A lone phenylalanine, set in a loop beside a run of helices, marks this site on salarin, a cysteine proteinase inhibitor from Channa argus. The binder is a nanobody, numbered sequentially along its chain. All structures and outcomes are computed, and only experiments could confirm them.

Target: MEDSDLGNLDEASLDAQWEQWKITYKKKYNSPKEEAERRAIWEESMRRIVAHNKEAALGKHTFTMGMNHLGDLRPEEVCCGGLCVPKDGKRPSHPK

Starting nanobody: QVQLVESGGGLVQPGGSLRLSCAASGFTISLYTMAWFRQAPGKEREGVSWLFSPFGDTTYVDSVKDRFTISRHNANNTVYLQMNMLKPEDTAIYYCAAEDFLVVGRPGGEVDYWGQGTQVTVSS

The two are predicted to dock like this:
């Protein structure tokens, strides 16, 4: 499957965005395996943000969305019906 | 230090085509949502097309859909707008714009950088 991993402009853009995002939010990962898992979650978050912003450009929303420091977290890791554990912060006592 | 320079405008007959270019310096276009806006005489500036970072998704207003195509060439740090089947109502100054993707909660249509504009005139 050598030809299935061809570099393209979108992949290079994703890589640059990922590196800049990690610098912006001071992300540190324990292993290359963890980083790959977190990168995949982050990409999915980026797709949701882009979908929203496409609608916003056409006037369907009054604001755009951007990627914040939680972009590499799974939904169950965000403060929504449970505990959120920021990588570099104190654990919230109860998110309600 | 940041600069967007448009080129490729001009006079064209109805039904004709033009390709606009927007050369960027001082930042990497693949990190931004790139867009084209236009302002016709006596009208407010309006968005026309967007190229969203990082996946390359595009969106167009209905009045230009299927006639205009936004694209980019990352190696040249340049964005293009291919305009086909041009109509007199497409006459406007066309502006290249860039929006930072990393800012949350921003009002829609907020632009970080503007180009100087290039005139497109469609008349017989």
């Amino acid at each position: 499957m050598e030809d299935s991993d061809l570099g393209n402009l979108d992949e290079a853009s994703l890589d640059a965005q990922w590196e800049q995002w990690k610098i912006t939010y001071k992300k540190k990962y324990n292993s290359p395996k963890e980083e790959a898992e977190r990168r995949a979650i982050w990409e999915e978050s980026m797709r949701r943000i882009v979908a929203h912003n496409k609608e916003a450009a056409l006037g369907k929303h009054t604001f755009t969305m951007g990627m914040n420091h939680l972009g590499d977290l799974r939904p169950e890791e965000v403060c929504c019906g449970g505990l959120c554990v920021p990588k570099d912060g104190k654990r919230p006592s109860h998110p309600k | 230090q940041v600069q967007l320079v448009e080129s490729g405008g001009g006079l064209v007959q109805p039904g004709g085509s033009l390709r606009l270019s927007c050369a960027a310096s001082g930042f990497t276009i693949s990190l931004y949502t790139m867009a084209w806006f236009r302002q016709a005489p006596g009208k407010e500036r309006e968005g026309v097309s967007w190229l969203f970072s990082p996946f390359g998704d595009t969106t167009y207003v209905d009045s230009v859909k299927d006639r205009f195509t936004i694209s980019r060439h990352n190696a040249n740090n340049t964005v293009y707008l291919q305009m086909n089947m041009l109509k007199p109502e497409d006459t406007a100054i066309y502006y290249c714009a860039a929006e930072d993707f990393l800012v949350v909660g921003r009002p829609g249509g907020e632009v970080d950088y503007w180009g100087q504009g290039t005139q497109v005139t469609v008349s017989s």

## Round 1

Q: What do Pro54→Ser and Asp57→Glu in CDR2, with Leu102→Phe in CDR3, do for the starting nanobody?

A: Predicted binding is reduced. Neither version settles reliably on the target, so contacts cannot explain why. The starting design stays.

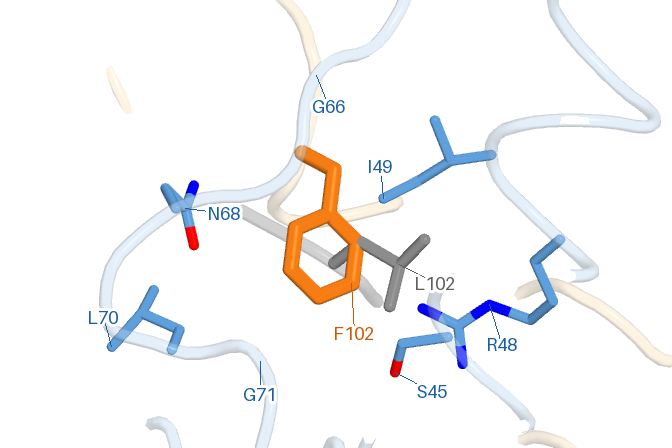
Leu102→Phe with the old binder overlaid on the new pose: old side chain gray, new orange, and target residues, including Ile49 and Leu70, blue. Each close-up shows one of several predicted models, with close polar atoms joined by dashes; the text counts only contacts that most of the models share.

## Round 2

Q: How do Ser53→Asn and Phe55→Pro in CDR2 fare with Val104→Thr in CDR3?

A: They reduce predicted binding and are dropped. Proline removes an aromatic ring and restricts the backbone, but with placement still uncertain, no single change can be blamed.

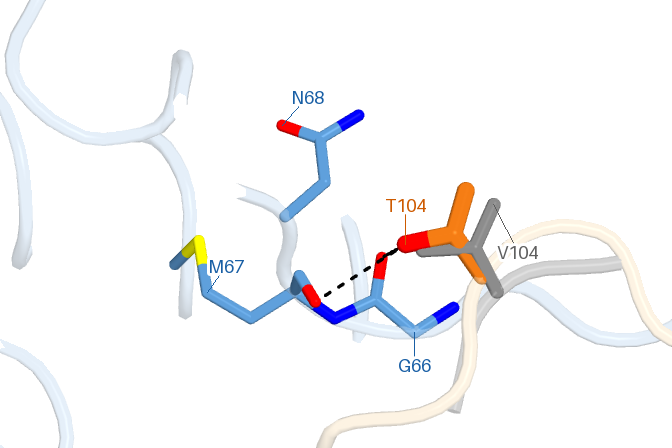
Val104→Thr beside target Gly66, Met67 and Asn68.

## Round 3

Q: What follows from Gly105→Gln in CDR3?

A: Predicted binding is improved, and the change is kept. The nanobody now takes a definite position, with Gln105 against target Phe63. Glutamine's methylene groups probably offer the ring a surface that glycine lacks.

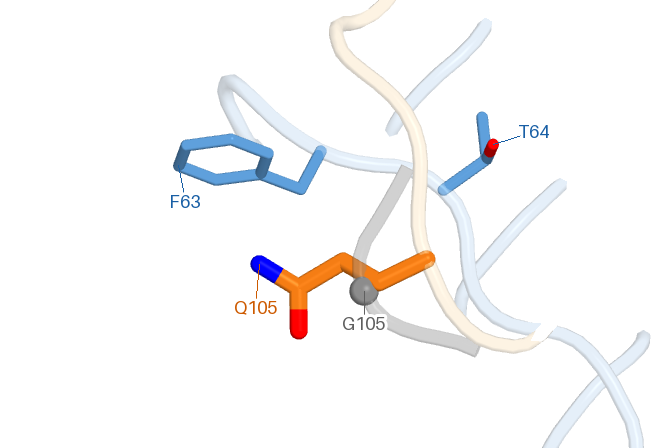
Gly105→Gln with target Phe63 and Thr64.

## Round 4

Q: And Gln105→Asp at the same position?

A: Predicted binding is reduced, so glutamine stays. The arrangement against target Phe63 gives way to an uncertain placement. Shorter and negatively charged, aspartate is likely a poor partner for an aromatic face.

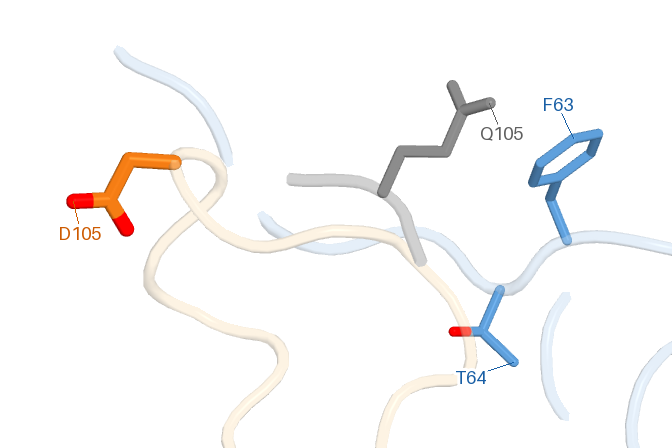
Gln105→Asp, overlaid on the earlier pose, with target Phe63 and Thr64.

## Round 5

Q: What is the effect of Leu102→Ile in CDR3?

A: It reduces predicted binding and is discarded. Leucine rests on target Gln20 and Thr24, whereas the variant has no dependable placement. Isoleucine branches closer to the backbone, which may fit this helix less well.

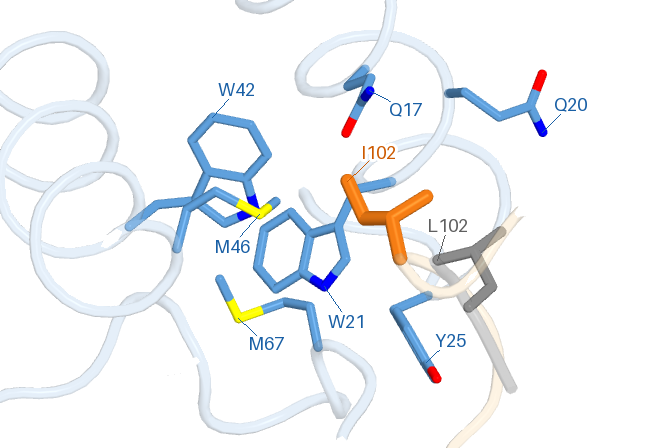
Leu102→Ile among target Gln20, Trp21 and Tyr25.

## Round 6

Q: What happens with Pro54→Ala in CDR2, plus Gln105→Met and Gly108→Ala in CDR3?

A: Predicted binding is improved, and all three carry forward. Pro54 touches target Ser13, Leu14, Gln17 and Met46, while alanine touches only Met46. Met105 meets target Phe63 with a less polar side chain. Ala108 keeps the backbone hydrogen bond to target Thr62 and adds packing against Thr62 and Phe63.

Elsewhere, binder Ser30 and Arg72 reach target Ser13, binder Glu99 bonds to target Thr64, and binder Leu31 loses its bond to target Gln17. This round alone cannot divide the credit.

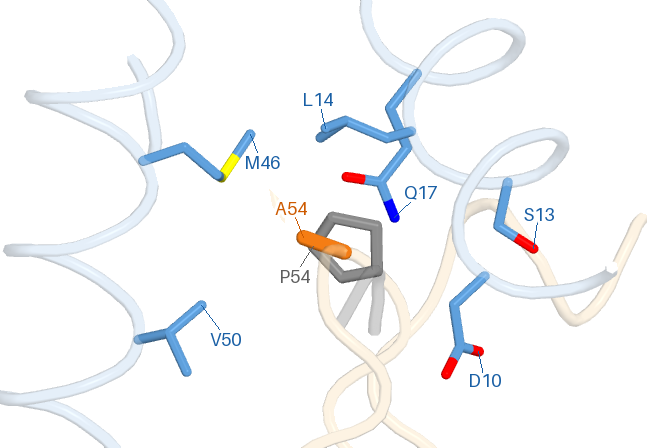
Pro54→Ala with target Ser13, Leu14, Gln17 and Met46.

## Round 7

Q: How does CDR3 take Phe101→Met, Leu102→Arg and Ala108→Val?

A: Predicted binding is greatly reduced, and none is kept. Met101 holds target Met46 and the backbone bond to Met67, but loses the ring's packing with Gln17, Trp21 and Met67. Arg102 only grazes the target, where leucine lies against Trp21 and Thr24. Val108 adds target Ala56, but uncovering the tryptophan plausibly costs more.

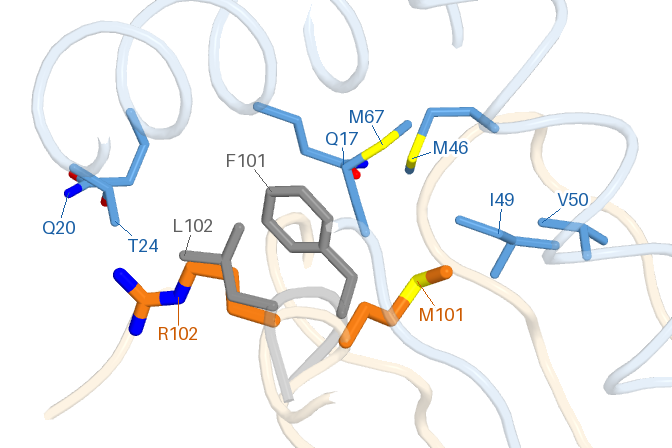
Phe101→Met and Leu102→Arg with target Gln17, Thr24, Met46 and Met67.

## Round 8

Q: What does Phe52→Tyr do in CDR2?

A: It improves predicted binding and is adopted. Both rings lie against target Val50, Asn53 and Lys54, and framework Arg72 gains contact with target Leu9. The hydroxyl shows no new hydrogen bond, so the cause is unclear.

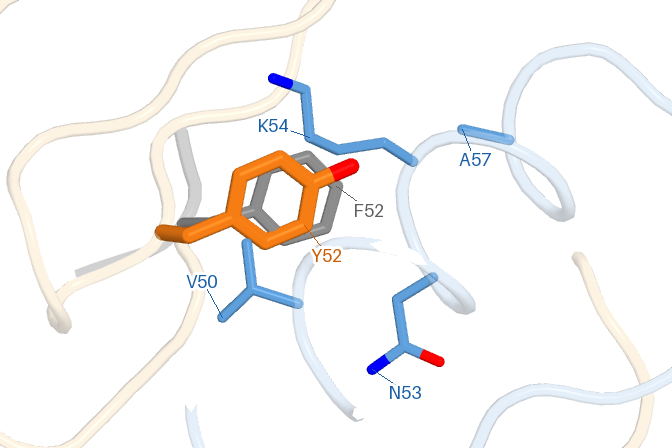
Phe52→Tyr with target Val50, Asn53 and Lys54.

## Round 9

Q: What comes of Val103→Gly in CDR3?

A: Predicted binding is reduced, and valine stays. Backbone bonding shifts from target Gly66 to Tyr25 and Met67. Binder Ser30 and Ser53 gain bonds to target Ser13, while Arg72 leaves target Leu9. These exchanges do not clearly explain the decline.

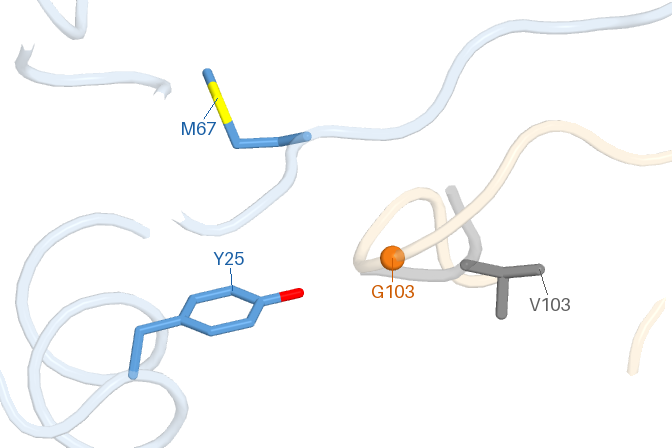
Val103→Gly with target Tyr25 and Met67.

## Round 10

Q: What if Val103→Gly comes with Thr28→Ser in CDR1 and Tyr52→Phe in CDR2?

A: Predicted binding is essentially unchanged, so the best design so far stands. Position 28 has no lasting contact either way, and Phe52 keeps tyrosine's partners. Gly103 bonds to target Met67 instead of Gly66. Binder Val104 releases target Gly66 and Asn68, perhaps offset by a bond from binder Ser53 to target Gln17.

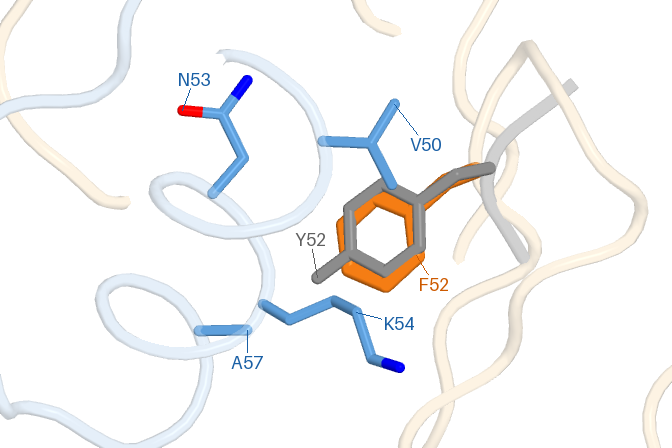
Tyr52→Phe with target Val50, Asn53 and Lys54.

## Round 11

Q: How does Val103→Glu compare with the best design so far?

A: Its predicted binding is reduced, so it is set aside. The backbone bond to target Gly66 persists, leaving the loss unexplained by contacts. A charge with no partner may be a cost.

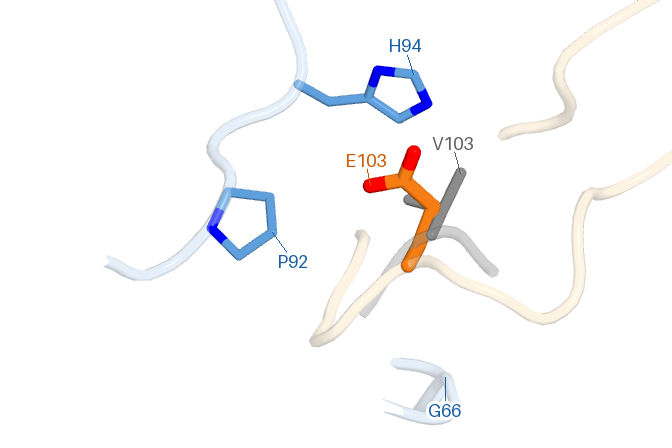
Val103→Glu with target Gly66, Pro92 and His94.

## Round 12

Q: What results from Leu31→His, Gly56→His and Val104→Gln, one in each CDR?

A: Predicted binding is sharply reduced, and the set is rejected. Beforehand, Leu31 covers target Ala16, Gln17 and Gln20, Gly56 brushes Asp10, and Val104 touches Asn68 and bonds to Gly66. Afterwards the nanobody cannot be placed reliably. Lost nonpolar packing or crowding at position 56 could be responsible.

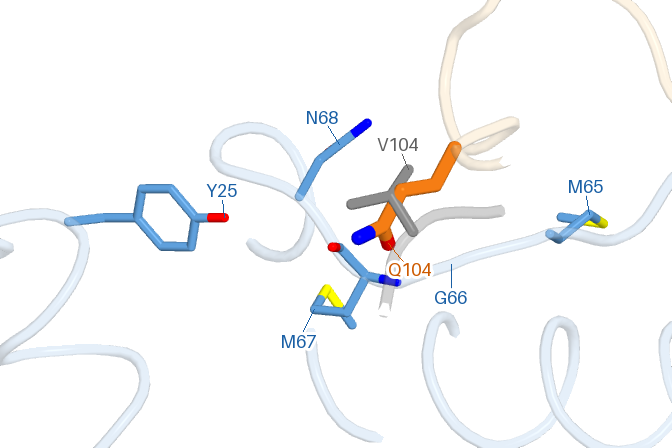
Val104→Gln with target Gly66, Met67 and Asn68.

## Round 13

Q: What about Asp57→Ser in CDR2, with Val103→Gln, Val104→Asp and Arg106→Lys in CDR3?

A: These greatly reduce predicted binding and are dropped. Asp57 forms a salt bridge with target Lys54, which neutral serine cannot replace. The three original CDR3 residues pair with the target backbone at Gly66 and Thr64. The variant has no trustworthy placement, and disturbing either region might account for that.

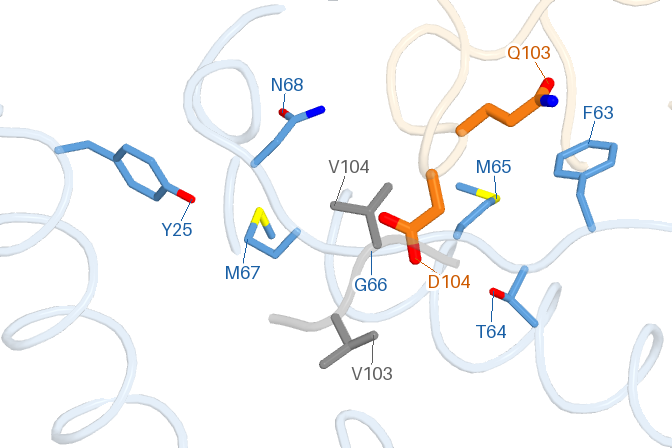
Val104→Asp and Val103→Gln with target Thr64, Gly66 and Asn68.

## Round 14

Q: Where do Leu31→Thr, Ser53→Asp and Leu102→Ile, spanning the three CDRs, lead?

A: To much reduced predicted binding, so none is retained. The original residues face one target helix: Leu31 at Ala16, Gln17 and Gln20, Ser53 lightly at Ser13 and Gln17, and Leu102 at Trp21 and Thr24. The variant's position is unresolved. Ile102 is unfavorable alone in round 5, so it probably contributes.

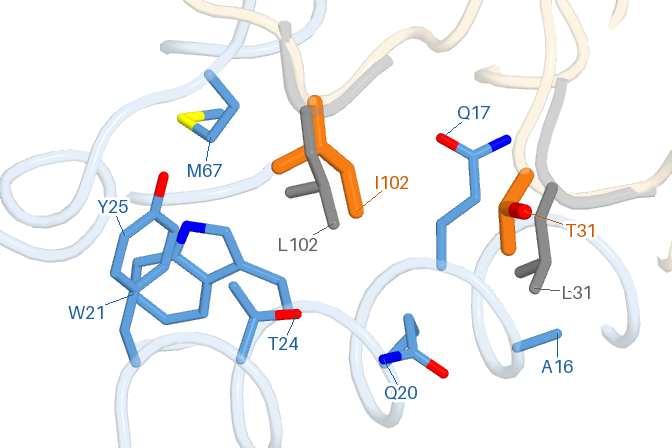
Leu102→Ile and Leu31→Thr with target Ala16, Gln20, Trp21 and Thr24.

## Round 15

Q: What happens when Tyr52→Phe and Val103→Gly join Thr33→Asn in CDR1 and Glu99→Ile in CDR3?

A: Predicted binding is improved, and all four are kept. Phe52 retains target Val50, Asn53 and Lys54, and Gly103 trades target Gly66 for Met67. Binder Ala108 gains packing with target Phe63, while Val104 loses its contacts.

Positions 33 and 99 make no steady target contact before or after. Yet Phe52 and Gly103 bring no gain in round 10, so Asn33 or Ile99 may help indirectly, perhaps by shaping the loops.

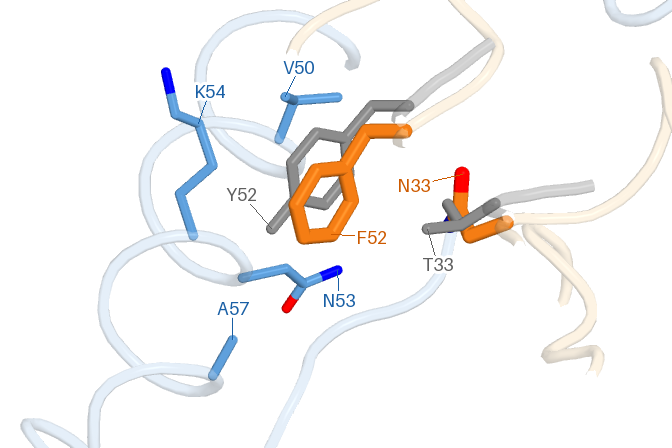
Tyr52→Phe and Thr33→Asn with target Val50, Asn53 and Lys54.

## Round 16

Q: What does Ala54→Pro, restoring the starting CDR2 residue, do now?

A: Predicted binding is greatly reduced, and alanine stays. Proline adds target Ser13 and Leu14 to Met46, and CDR1 gains backbone bonds. However, binder Arg72 loses its bond to Ser13, and Phe101 stops packing against target Trp21 and Met67. The rigid ring seems to gain local contact at the expense of more valuable packing.

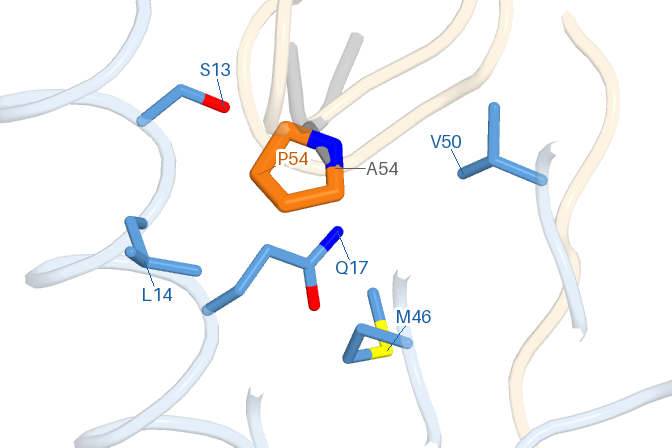
Ala54→Pro with target Ser13, Leu14 and Met46.

## Round 17

Q: How does Thr59→Glu in CDR2 fare?

A: It leaves predicted binding about unchanged, and threonine is retained. Either residue leans on target Leu58, and glutamate gains no salt bridge, suggesting some tolerance here.

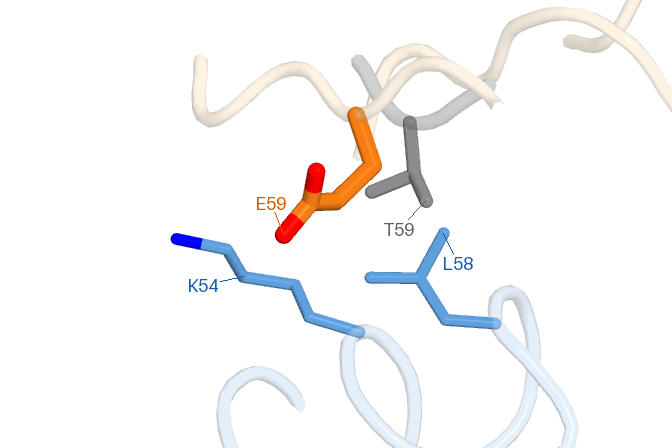
Thr59→Glu with target Lys54 and Leu58.

## Round 18

Q: What do Ser30→Asn in CDR1, Trp50→Phe in CDR2 and Arg106→Ser in CDR3 do together?

A: They strongly reduce predicted binding and are discarded. Asn30 adds contacts with target Ser13, and Phe50 still meets target Ala57, but Ser106 loses the backbone bond to target Thr64. Binder Thr59 leaves target Leu58, and Phe101 loses both packing and bonding with target Met67. New contacts from binder Phe101, Leu102 and Met105 apparently cannot compensate.

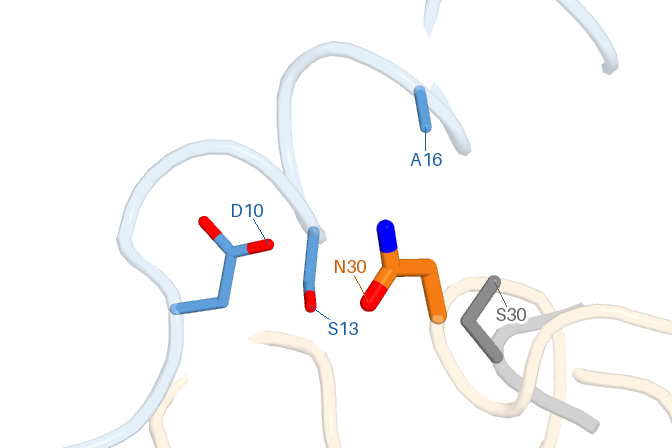
Ser30→Asn with target Asp10, Ser13 and Ala16.

## Round 19

Q: What is the result of Ala54→Tyr in CDR2?

A: Predicted binding is greatly reduced, so alanine remains. Tyrosine reaches beyond target Met46 to Leu14, Gln17 and Val50, but binder Phe101 loses its packing with target Gln17, Trp21 and Met67. As with proline, a larger residue here appears to displace Phe101.

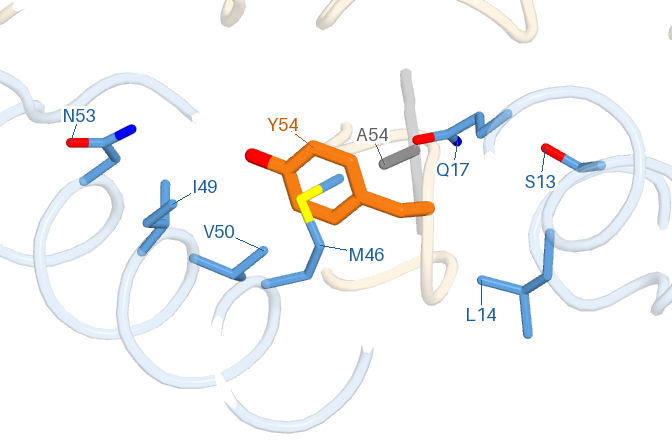
Ala54→Tyr with target Leu14, Gln17, Met46 and Val50.

## What the predictions favor

The best design overall comes from round 15, with a confidently modelled interface and predicted binding greatly improved over the start. It carries Thr33→Asn, Pro54→Ala, Glu99→Ile, Val103→Gly, Gly105→Met and Gly108→Ala.

Final nanobody: QVQLVESGGGLVQPGGSLRLSCAASGFTISLYNMAWFRQAPGKEREGVSWLFSAFGDTTYVDSVKDRFTISRHNANNTVYLQMNMLKPEDTAIYYCAAIDFLGVMRPAGEVDYWGQGTQVTVSS

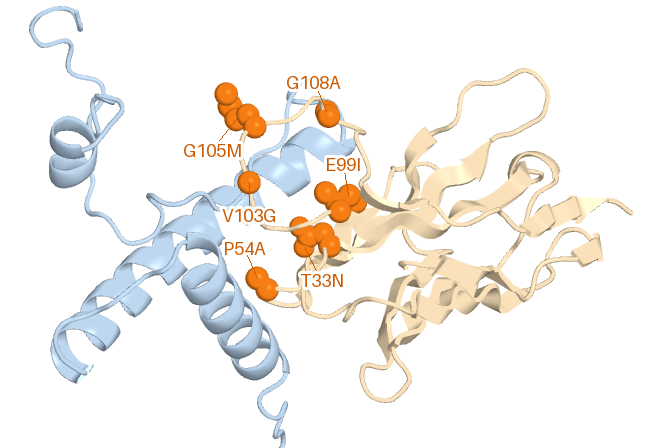
The final complex, target pale blue and binder pale orange, with side chains that differ from the start as orange spheres.

On the target's helices, the predictions favor well-fitted nonpolar side chains: aromatic Phe101 against target Trp21, Met46 and Met67, Leu102 against Trp21 and Thr24, and Leu31 near Ala16. In CDR2, they favor a small alanine at 54, with aromatic rings at 52 and 55 around target Val50 and acidic Asp57 paired with target Lys54. Positions 31, 55, 57 and 101 are never changed alone, so their roles are inferred largely from contacts.

Along the target's loop, the favored design makes backbone hydrogen bonds through positions 101, 103, 106 and 108, while Met105 and Ala108 cover target Phe63. The predictions argue against aspartate at 105, glutamate at 103, isoleucine at 102 and, above all, proline or tyrosine at 54, where extra local contact comes with lost packing at binder Phe101.